# Reading a nanobody interface, side chain by side chain

An aspartate sits on a helix among leucines and an alanine, a negative charge in largely nonpolar company. It is the landmark of our site on the target, a DNA-binding response regulator from Streptomycetaceae, of which this sequence may be a single domain.

Target: MQSATLHRVPHEGAAAPPAPQPAVGLLAPEEQRLLLLLADGLPLDAIARRLCTSSRTLRRRIRVLCDRIGVRTPLQAAVWAARRGLI

Starting binder, a 117-residue nanobody: QVQLVESGGGLVQPGGSLRLSCAASRSISTFSVVGWYRQAPGKERESVASHIKRLGTYYADSVKGRFTISRDNAKNTVYLQMNSLKPEDTAVYYCTTYDRREDEWSWGQGTQVTVSS

Predicted complex (target, then binder):
Amino acid sequence: MQSATLHRVPHEGAAAPPAPQPAVGLLAPEEQRLLLLLADGLPLDAIARRLCTSSRTLRRRIRVLCDRIGVRTPLQAAVWAARRGLI
Amino acid sequence: QVQLVESGGGLVQPGGSLRLSCAASRSISTFSVVGWYRQAPGKERESVASHIKRLGTYYADSVKGRFTISRDNAKNTVYLQMNSLKPEDTAVYYCTTYDRREDEWSWGQGTQVTVSS
């Protein structure tokens, strides 16, 4: 069900199925940056200001990211990424 | 930008141990991430060990139980203790940090580890 590419780091954005799976497991640079700020404990409004976006837009991006990787909370997304060496 | 200098690499027999050191140009207590990655010739870079503030410590499956990341804040130094080394661990090892204030990753120049009979 869930595939993890634990051998990749977020520096090229490539995938490997058979099985270089998953490009799906890779983060865009902005997603990595977002998760690093969340892991550091910054509140969402502070993150939004640093990224020059609205809190509403930031929450939507977090929800899209969480849905894509199959987790329910921003903290879970950060842990998901940490376990895979993506942050 | 912080400067990182790795040391402690070398040639070692299978089953041996090495401790890598990474000296930072400023306080490491302020970094959101400190960690180690490695790259073997012709292979992609891979994360080996990391400590992520508020989330804890993570290891690649290939090194779990054999490698330990640690730090000495007084010396601004991050360590990687590598035990039970295998030929597959042969690579250049890089210390990494993420600095929230600069929103930027930093890497050192790397230190070569060669595990060979």
């Amino acid at each position: 069900m869930q595939s993890a590419t634990l051998h990749r780091v977020p520096h090229e954005g490539a995938a490997a199925p058979p099985a270089p799976q998953p490009a799906v497991g890779l983060l865009a640079p902005e997603e990595q940056r977002l998760l690093l700020l969340l892991a550091d404990g910054l509140p969402l409004d502070a993150i939004a200001r640093r990224l020059c976006t609205s809190s509403r837009t930031l929450r939507r991006r977090i929800r899209v990211l969480c849905d894509r990787i199959g987790v329910r909370t921003p903290l879970q997304a950060a842990v998901w990424a940490a376990r895979r060496g993506l942050i | 930008q912080v400067q990182l200098v790795e040391s402690g690499g070398g040639l070692v027999q299978p089953g041996g141990s090495l401790r890598l050191s990474c000296a930072a140009s400023r306080s490491i207590s302020t970094f959101s991430v400190v960690g180690w990655y490695r790259q073997a010739p012709g292979k992609e870079r891979e994360s080996v060990a990391s400590h992520i503030k508020r989330l804890g410590t993570y290891y690649a499956d290939s090194v779990k139980g054999r490698f330990t990341i640690s730090r000495d804040n007084a010396k601004n130094t991050v360590y990687l203790q590598m035990n039970s080394l295998k030929p597959e661990d042969t690579a250049v090892y890089y210390c990494t940090t993420y600095d929230r204030r600069e929103d930027e990753w930093s890497w050192g120049q790397g230190t070569q580890v060669t595990v060979s009979s």

Every structure here is computed and every outcome is inferred from those structures, so nothing is measured. Numbering runs sequentially along each chain and follows no antibody scheme.

At the start, that aspartate, target D40, forms a hydrogen bond with binder S32 in CDR1 and a salt bridge with binder R100 in CDR3. CDR2 lies against target A39, A78 and A82. Each mutant is made from the running best and compared with it.

## 1. Y58→F and Y98→W

Together, Y58→F and Y98→W are predicted to stabilize the complex. In CDR2, binder F58 rests on target A82 and R83 as the tyrosine does, so those contacts need no hydroxyl. In CDR3, W98 keeps target L36 and also reaches L37. The broader ring plausibly buries more leucine surface, though neither replacement is tested alone. Both are carried forward.

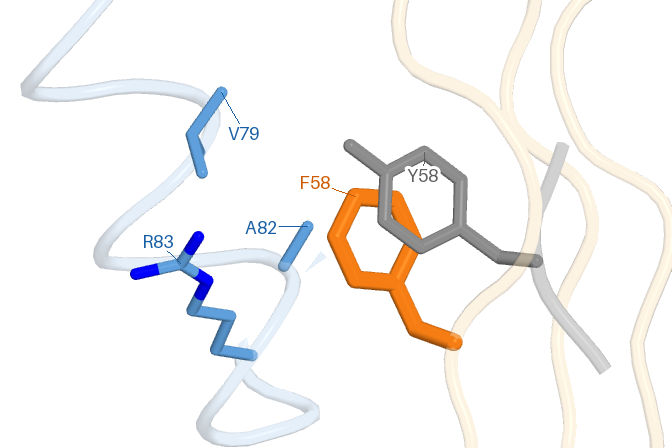
Y58→F beside target V79, A82 and R83, with the old side chain gray, the new one orange and target residues blue. Each close-up shows one of several predicted models, with close polar atoms joined by dashes; the discussion ignores those that don't recur across predictions.

## 2. K53→R

K53→R seems not to matter for predicted binding. Lysine and arginine at this CDR2 position each form a salt bridge with target D40, which suggests that either positive group serves. The running best keeps K53.

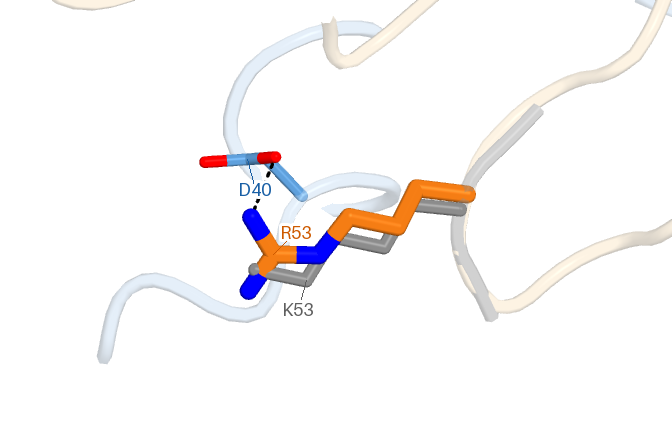
K53→R beside target D40.

## 3. K53→R and R54→K

Against the running best, K53→R with R54→K is computed to be about equivalent. Binder R53 preserves the salt bridge to target D40. Next door, R54 touches target G41, whereas K54 also meets A39 and D40 and makes a backbone-to-backbone hydrogen bond with A39. Meanwhile binder W105 loses target I87. Added local contacts need not improve a design, and neither replacement is kept.

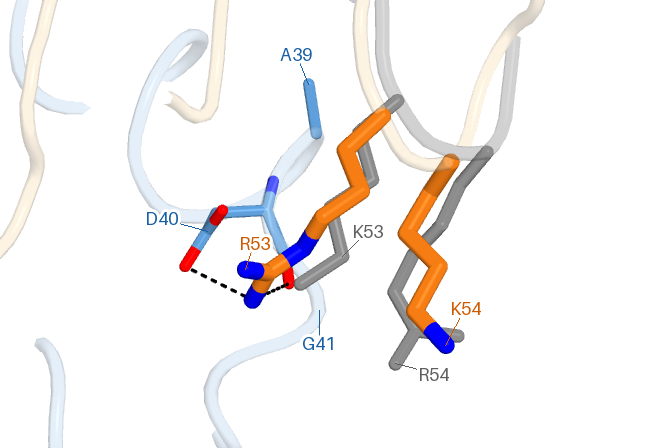
R54→K and K53→R beside target A39, D40 and G41.

## 4. F58→G, T96→D and W98→F

Carrying F58→G, T96→D and W98→F, the binder is predicted to interact far more weakly than the running best. It has no reliable modelled position, so we reason from the old contacts. Glycine removes the ring lying on target A82 and R83, and phenylalanine shrinks the cover over L36 and L37. Binder D96 adds charge at a CDR3 position with no steady target contact. Any of these could hurt, and all are dropped.

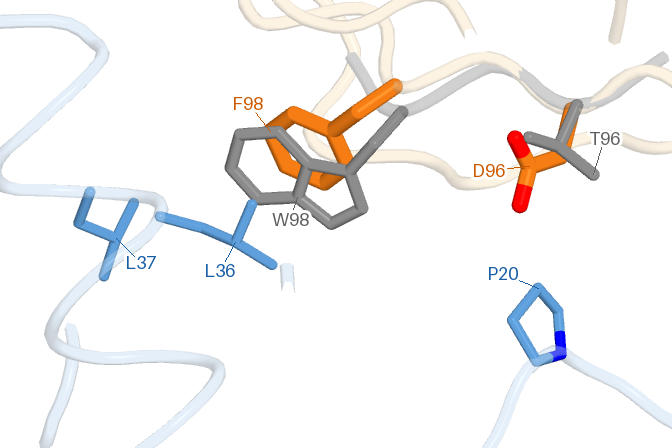
W98→F and T96→D, laid onto the earlier pose, near target P20, L36 and L37.

## 5. S32→E, R54→E and D103→E

S32→E, R54→E and D103→E render the binder far less potent in the prediction. No convincing bound arrangement emerges. Binder positions 32 and 54 lie by target D40 and G41, so glutamates there probably repel the aspartate. In CDR3, E103 keeps the charge that pairs D103 with target R33, but on a longer side chain. The running best stands.

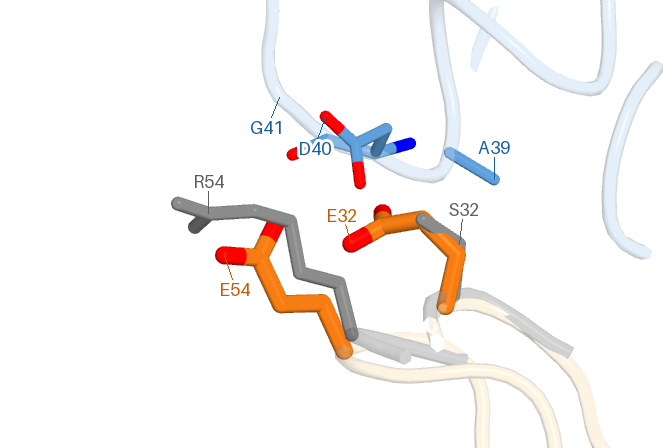
R54→E and S32→E, laid onto the earlier pose, near target A39, D40 and G41.

## 6. F58→Y and D103→H

The modelled outcome of F58→Y with D103→H is a greatly destabilized complex, with uncertain geometry. Histidine gives up the negative charge that binder D103 offers target R33. Since tyrosine at binder position 58 already fits against target A82 and R83 in the starting design, suspicion leans toward the histidine, but this pair cannot establish that. Neither is retained.

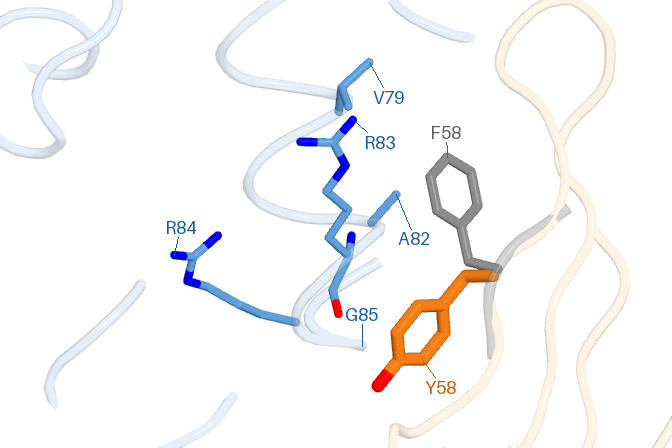
F58→Y, laid onto the earlier pose, near target V79, A82 and R83.

## 7. V33→Y and I52→L

V33→Y with I52→L seems to hurt predicted binding badly. In CDR1, binder V33 only grazes target L36, while Y33 presses against L36 and I87. In CDR2, L52 keeps target I87 but loses the isoleucine's contact with A82. The binder shifts, and its W105 leaves I87. The bulky tyrosine may crowd this patch, or leucine may be the poorer shape. Both are discarded.

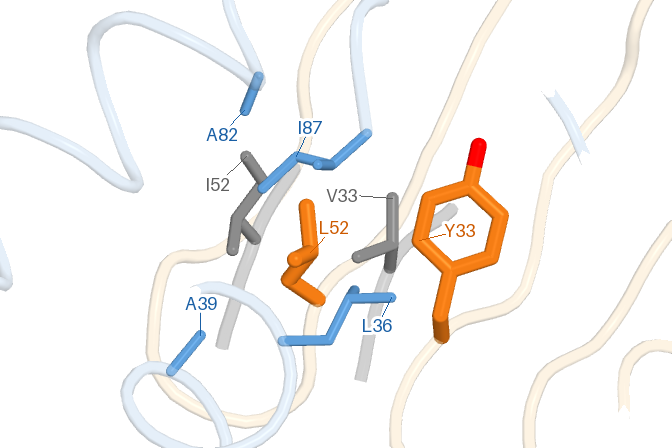
I52→L and V33→Y beside target L36, A39, A82 and I87.

## 8. S32→T

Compared with the running best, S32→T gives stronger predicted binding. Threonine retains the hydrogen bond to target D40 and adds packing against A39. Its extra methyl group probably suits this border between polar and nonpolar surface. The binder also shifts, bringing its R54 onto target A39 and taking its Y94 and W107 off target P17. This mutant becomes the running best.

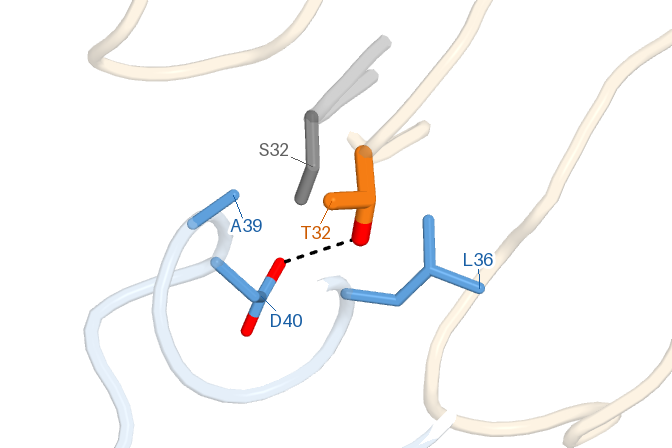
S32→T beside target L36, A39 and D40.

## 9. T32→A, K53→L and R54→F

With T32→A, K53→L and R54→F, the expected interaction is far weaker than that of the running best. The mutant cannot be placed reliably, but its chemistry is suggestive. Alanine cannot supply the threonine's hydrogen bond to target D40, leucine cannot supply the salt bridge, and phenylalanine removes another nearby positive charge. Covering a carboxylate while taking away its partners is usually costly. None of these is kept.

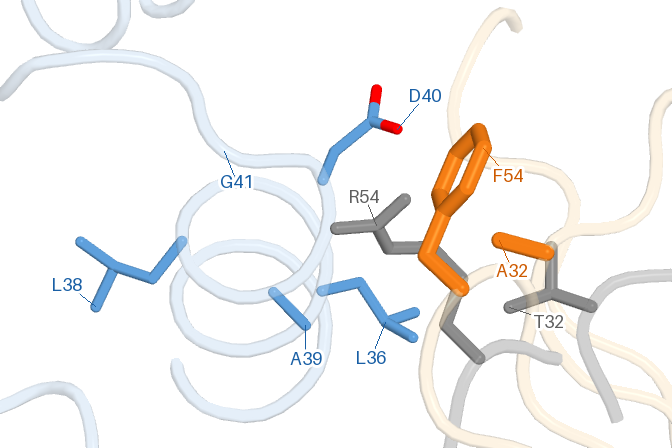
R54→F and T32→A beside target L36, A39, D40 and G41.

## 10. T32→S, D103→L and W105→D

T32→S, D103→L and W105→D make the binder much less potent in the computation, leaving its position unresolved. Serine undoes the gain of mutant 8, and leucine removes the salt bridge to target R33. In CDR3, aspartate replaces a tryptophan that lies on target Q32, L36 and I87, a mostly nonpolar setting unlikely to welcome charge. The effects cannot be separated here, and the running best is unchanged.

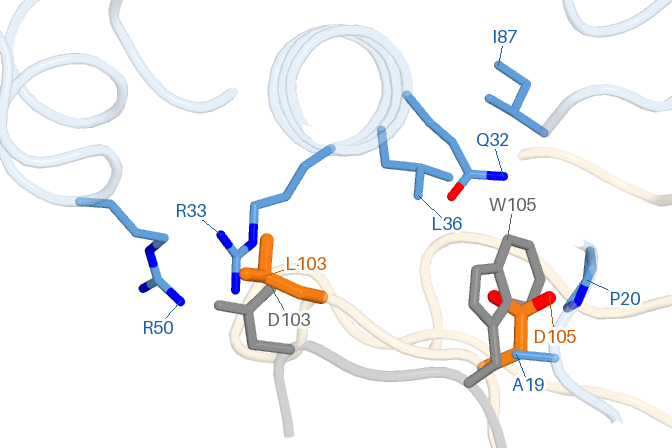
W105→D and D103→L, laid onto the earlier pose, near target Q32, R33, L36 and I87.

## 11. T32→E and L55→H

T32→E and L55→H are predicted to destabilize the complex severely. There is no dependable structure to inspect. As in mutant 5, binder E32 would bring a negative charge toward target D40. In CDR2, L55 nestles against target A39, L75 and A78, which probably suit it better than a polar histidine. Both replacements are set aside.

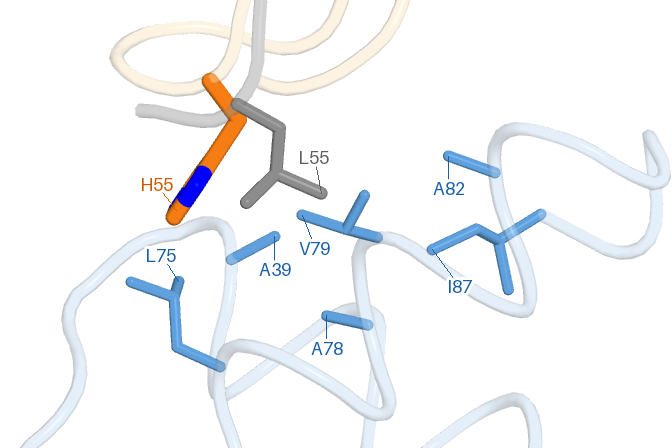
L55→H, laid onto the earlier pose, near target A39, L75 and A78.

## 12. K53→T and L55→K

K53→T with L55→K appears very harmful to modelled binding, and no clear docking results. In effect, the binder's lysine moves from position 53, where it pairs with target D40, to position 55, which faces the nonpolar A39, L75 and A78. Net charge is the same, so the likely lesson is that its placement matters. We keep K53 and L55.

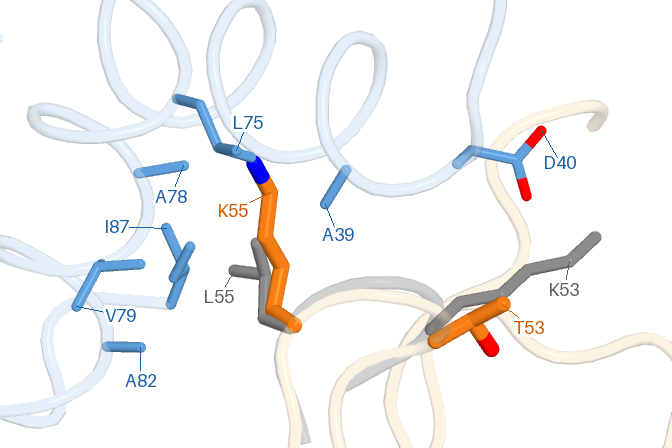
L55→K and K53→T, laid onto the earlier pose, near target A39, D40, L75 and A78.

## 13. V33→L, K53→R and W98→Y

Next to the running best, the mutant with V33→L, K53→R and W98→Y is computed to bind far more weakly. Binder L33 settles on target L36 and R53 keeps the D40 salt bridge, but Y98 lacks the tryptophan's reach to L37. The binder shifts, parting its T32 from target A39, its R100 from packing against R50, and its W105 from I87.

K53→R alone is neutral in mutant 2, and W98 is part of the gain in mutant 1. That makes W98→Y a reasonable but unproven suspect. Nothing is carried forward.

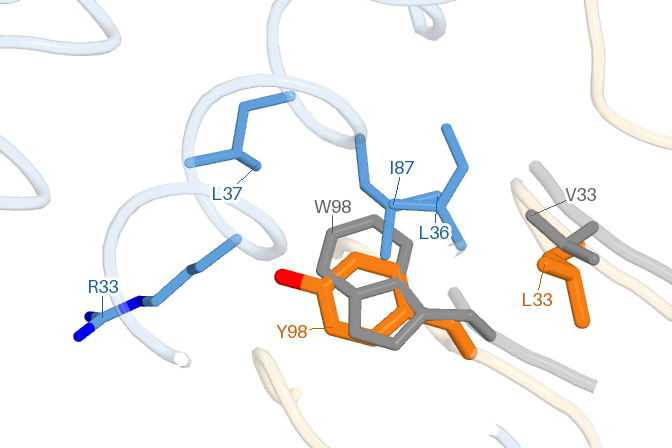
W98→Y and V33→L beside target R33, L36, L37 and I87.

## 14. T32→S and W105→D

Bearing T32→S and W105→D, the binder forms a predicted interaction much weaker than that of the running best, with no trustworthy placement. This is mutant 10 with binder D103 left intact, so a large loss does not require D103→L. Serine is workable in earlier designs, which points toward the aspartate, poorly matched to target L36 and I87, as the larger problem. The pair is dropped.

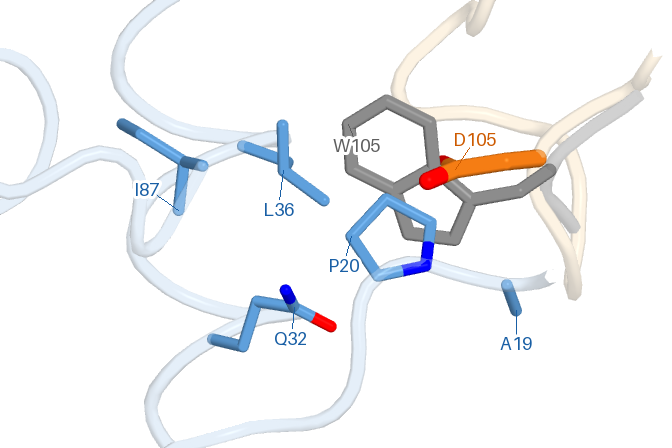
W105→D, laid onto the earlier pose, near target Q32, L36 and I87.

## 15. V33→L, D103→L and W105→Y

V33→L, D103→L and W105→Y are predicted to render the binder more potent. Binder L33 makes a fuller contact with target L36 than valine does. L103 trades the salt bridge with target R33 for a backbone hydrogen bond to that residue and packing against L37. Y105 leaves target Q32, L36 and I87 for P22, in a loop.

The binder shifts as well. Its T32 exchanges target A39 for L36, its W98 gains R33 and its Y94 gains P20, while its R100 stops packing against L37 and R50. Better nonpolar cover of the target's leucines may outweigh the lost charge pair, but no single replacement can claim the credit. All three enter the running best.

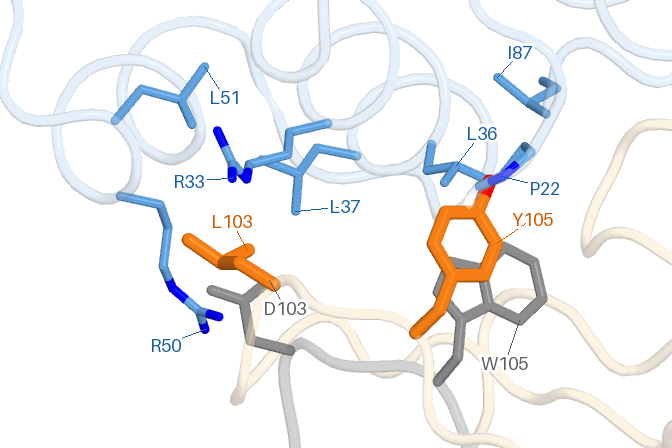
W105→Y and D103→L beside target P22, R33, L36 and L37.

## 16. L55→W

L55→W greatly destabilizes the modelled complex. Binder W55 keeps target A39 and A78 and adds L35, L38 and L75. However, the binder moves, and its framework pays a price: Y37 loses target P22 and its hydrogen bond to the G85 backbone, and S47 also leaves G85. The large ring probably wins local packing at the expense of the overall fit. L55 stays.

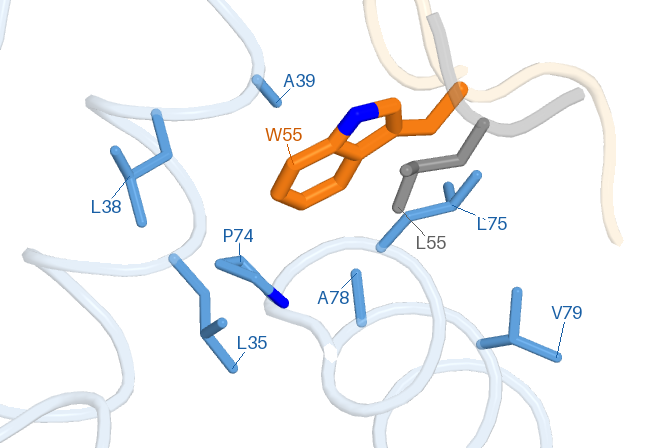
L55→W beside target L35, L38, A39, L75 and A78.

## What this target wants from a binder

The best design overall is mutant 15, which carries S32→T, V33→L, Y58→F, Y98→W, D103→L and W105→Y. Its interface is confidently modelled, and it is predicted to bind far better than the start.

Final binder: QVQLVESGGGLVQPGGSLRLSCAASRSISTFTLVGWYRQAPGKERESVASHIKRLGTFYADSVKGRFTISRDNAKNTVYLQMNSLKPEDTAVYYCTTWDRRELEYSWGQGTQVTVSS

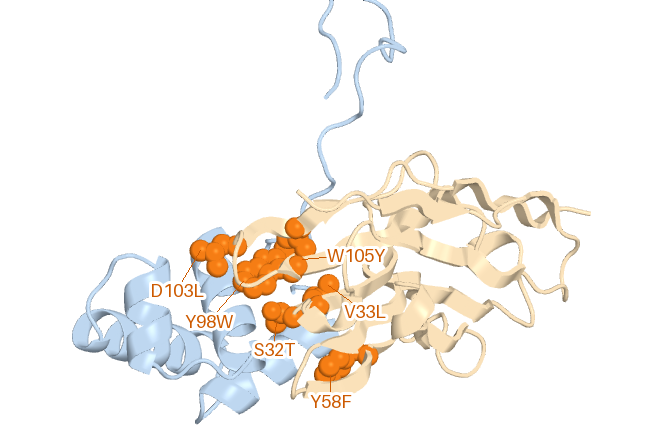
The final complex, with the target pale blue, the binder pale orange and side chains that differ from the start as orange spheres.

Around target D40, the predictions favor polar and positive partners: threonine at binder position 32 for a hydrogen bond, and lysine or arginine at 53 for a salt bridge. Binder R100 also pairs with D40, though it is never varied.

On the nonpolar surface, they favor side chains of fitting size. Binder L33, W98 and L103 cover target L36 and L37, binder L55 meets target A39 and A78, and binder F58 lies on target A82 and R83. Position 105 is aromatic in every favored design, while the salt bridge from 103 is dispensable in at least one combination. Most of these preferences come from grouped replacements and may depend on their neighbors.

The predictions disfavor designs that bring acids near target D40 or strip away its partners, that put polar or charged side chains at binder position 55, or that place aspartate at 105. They also warn against excess bulk, most clearly tryptophan at 55, whose extra contacts come with a poorer fit for the binder as a whole.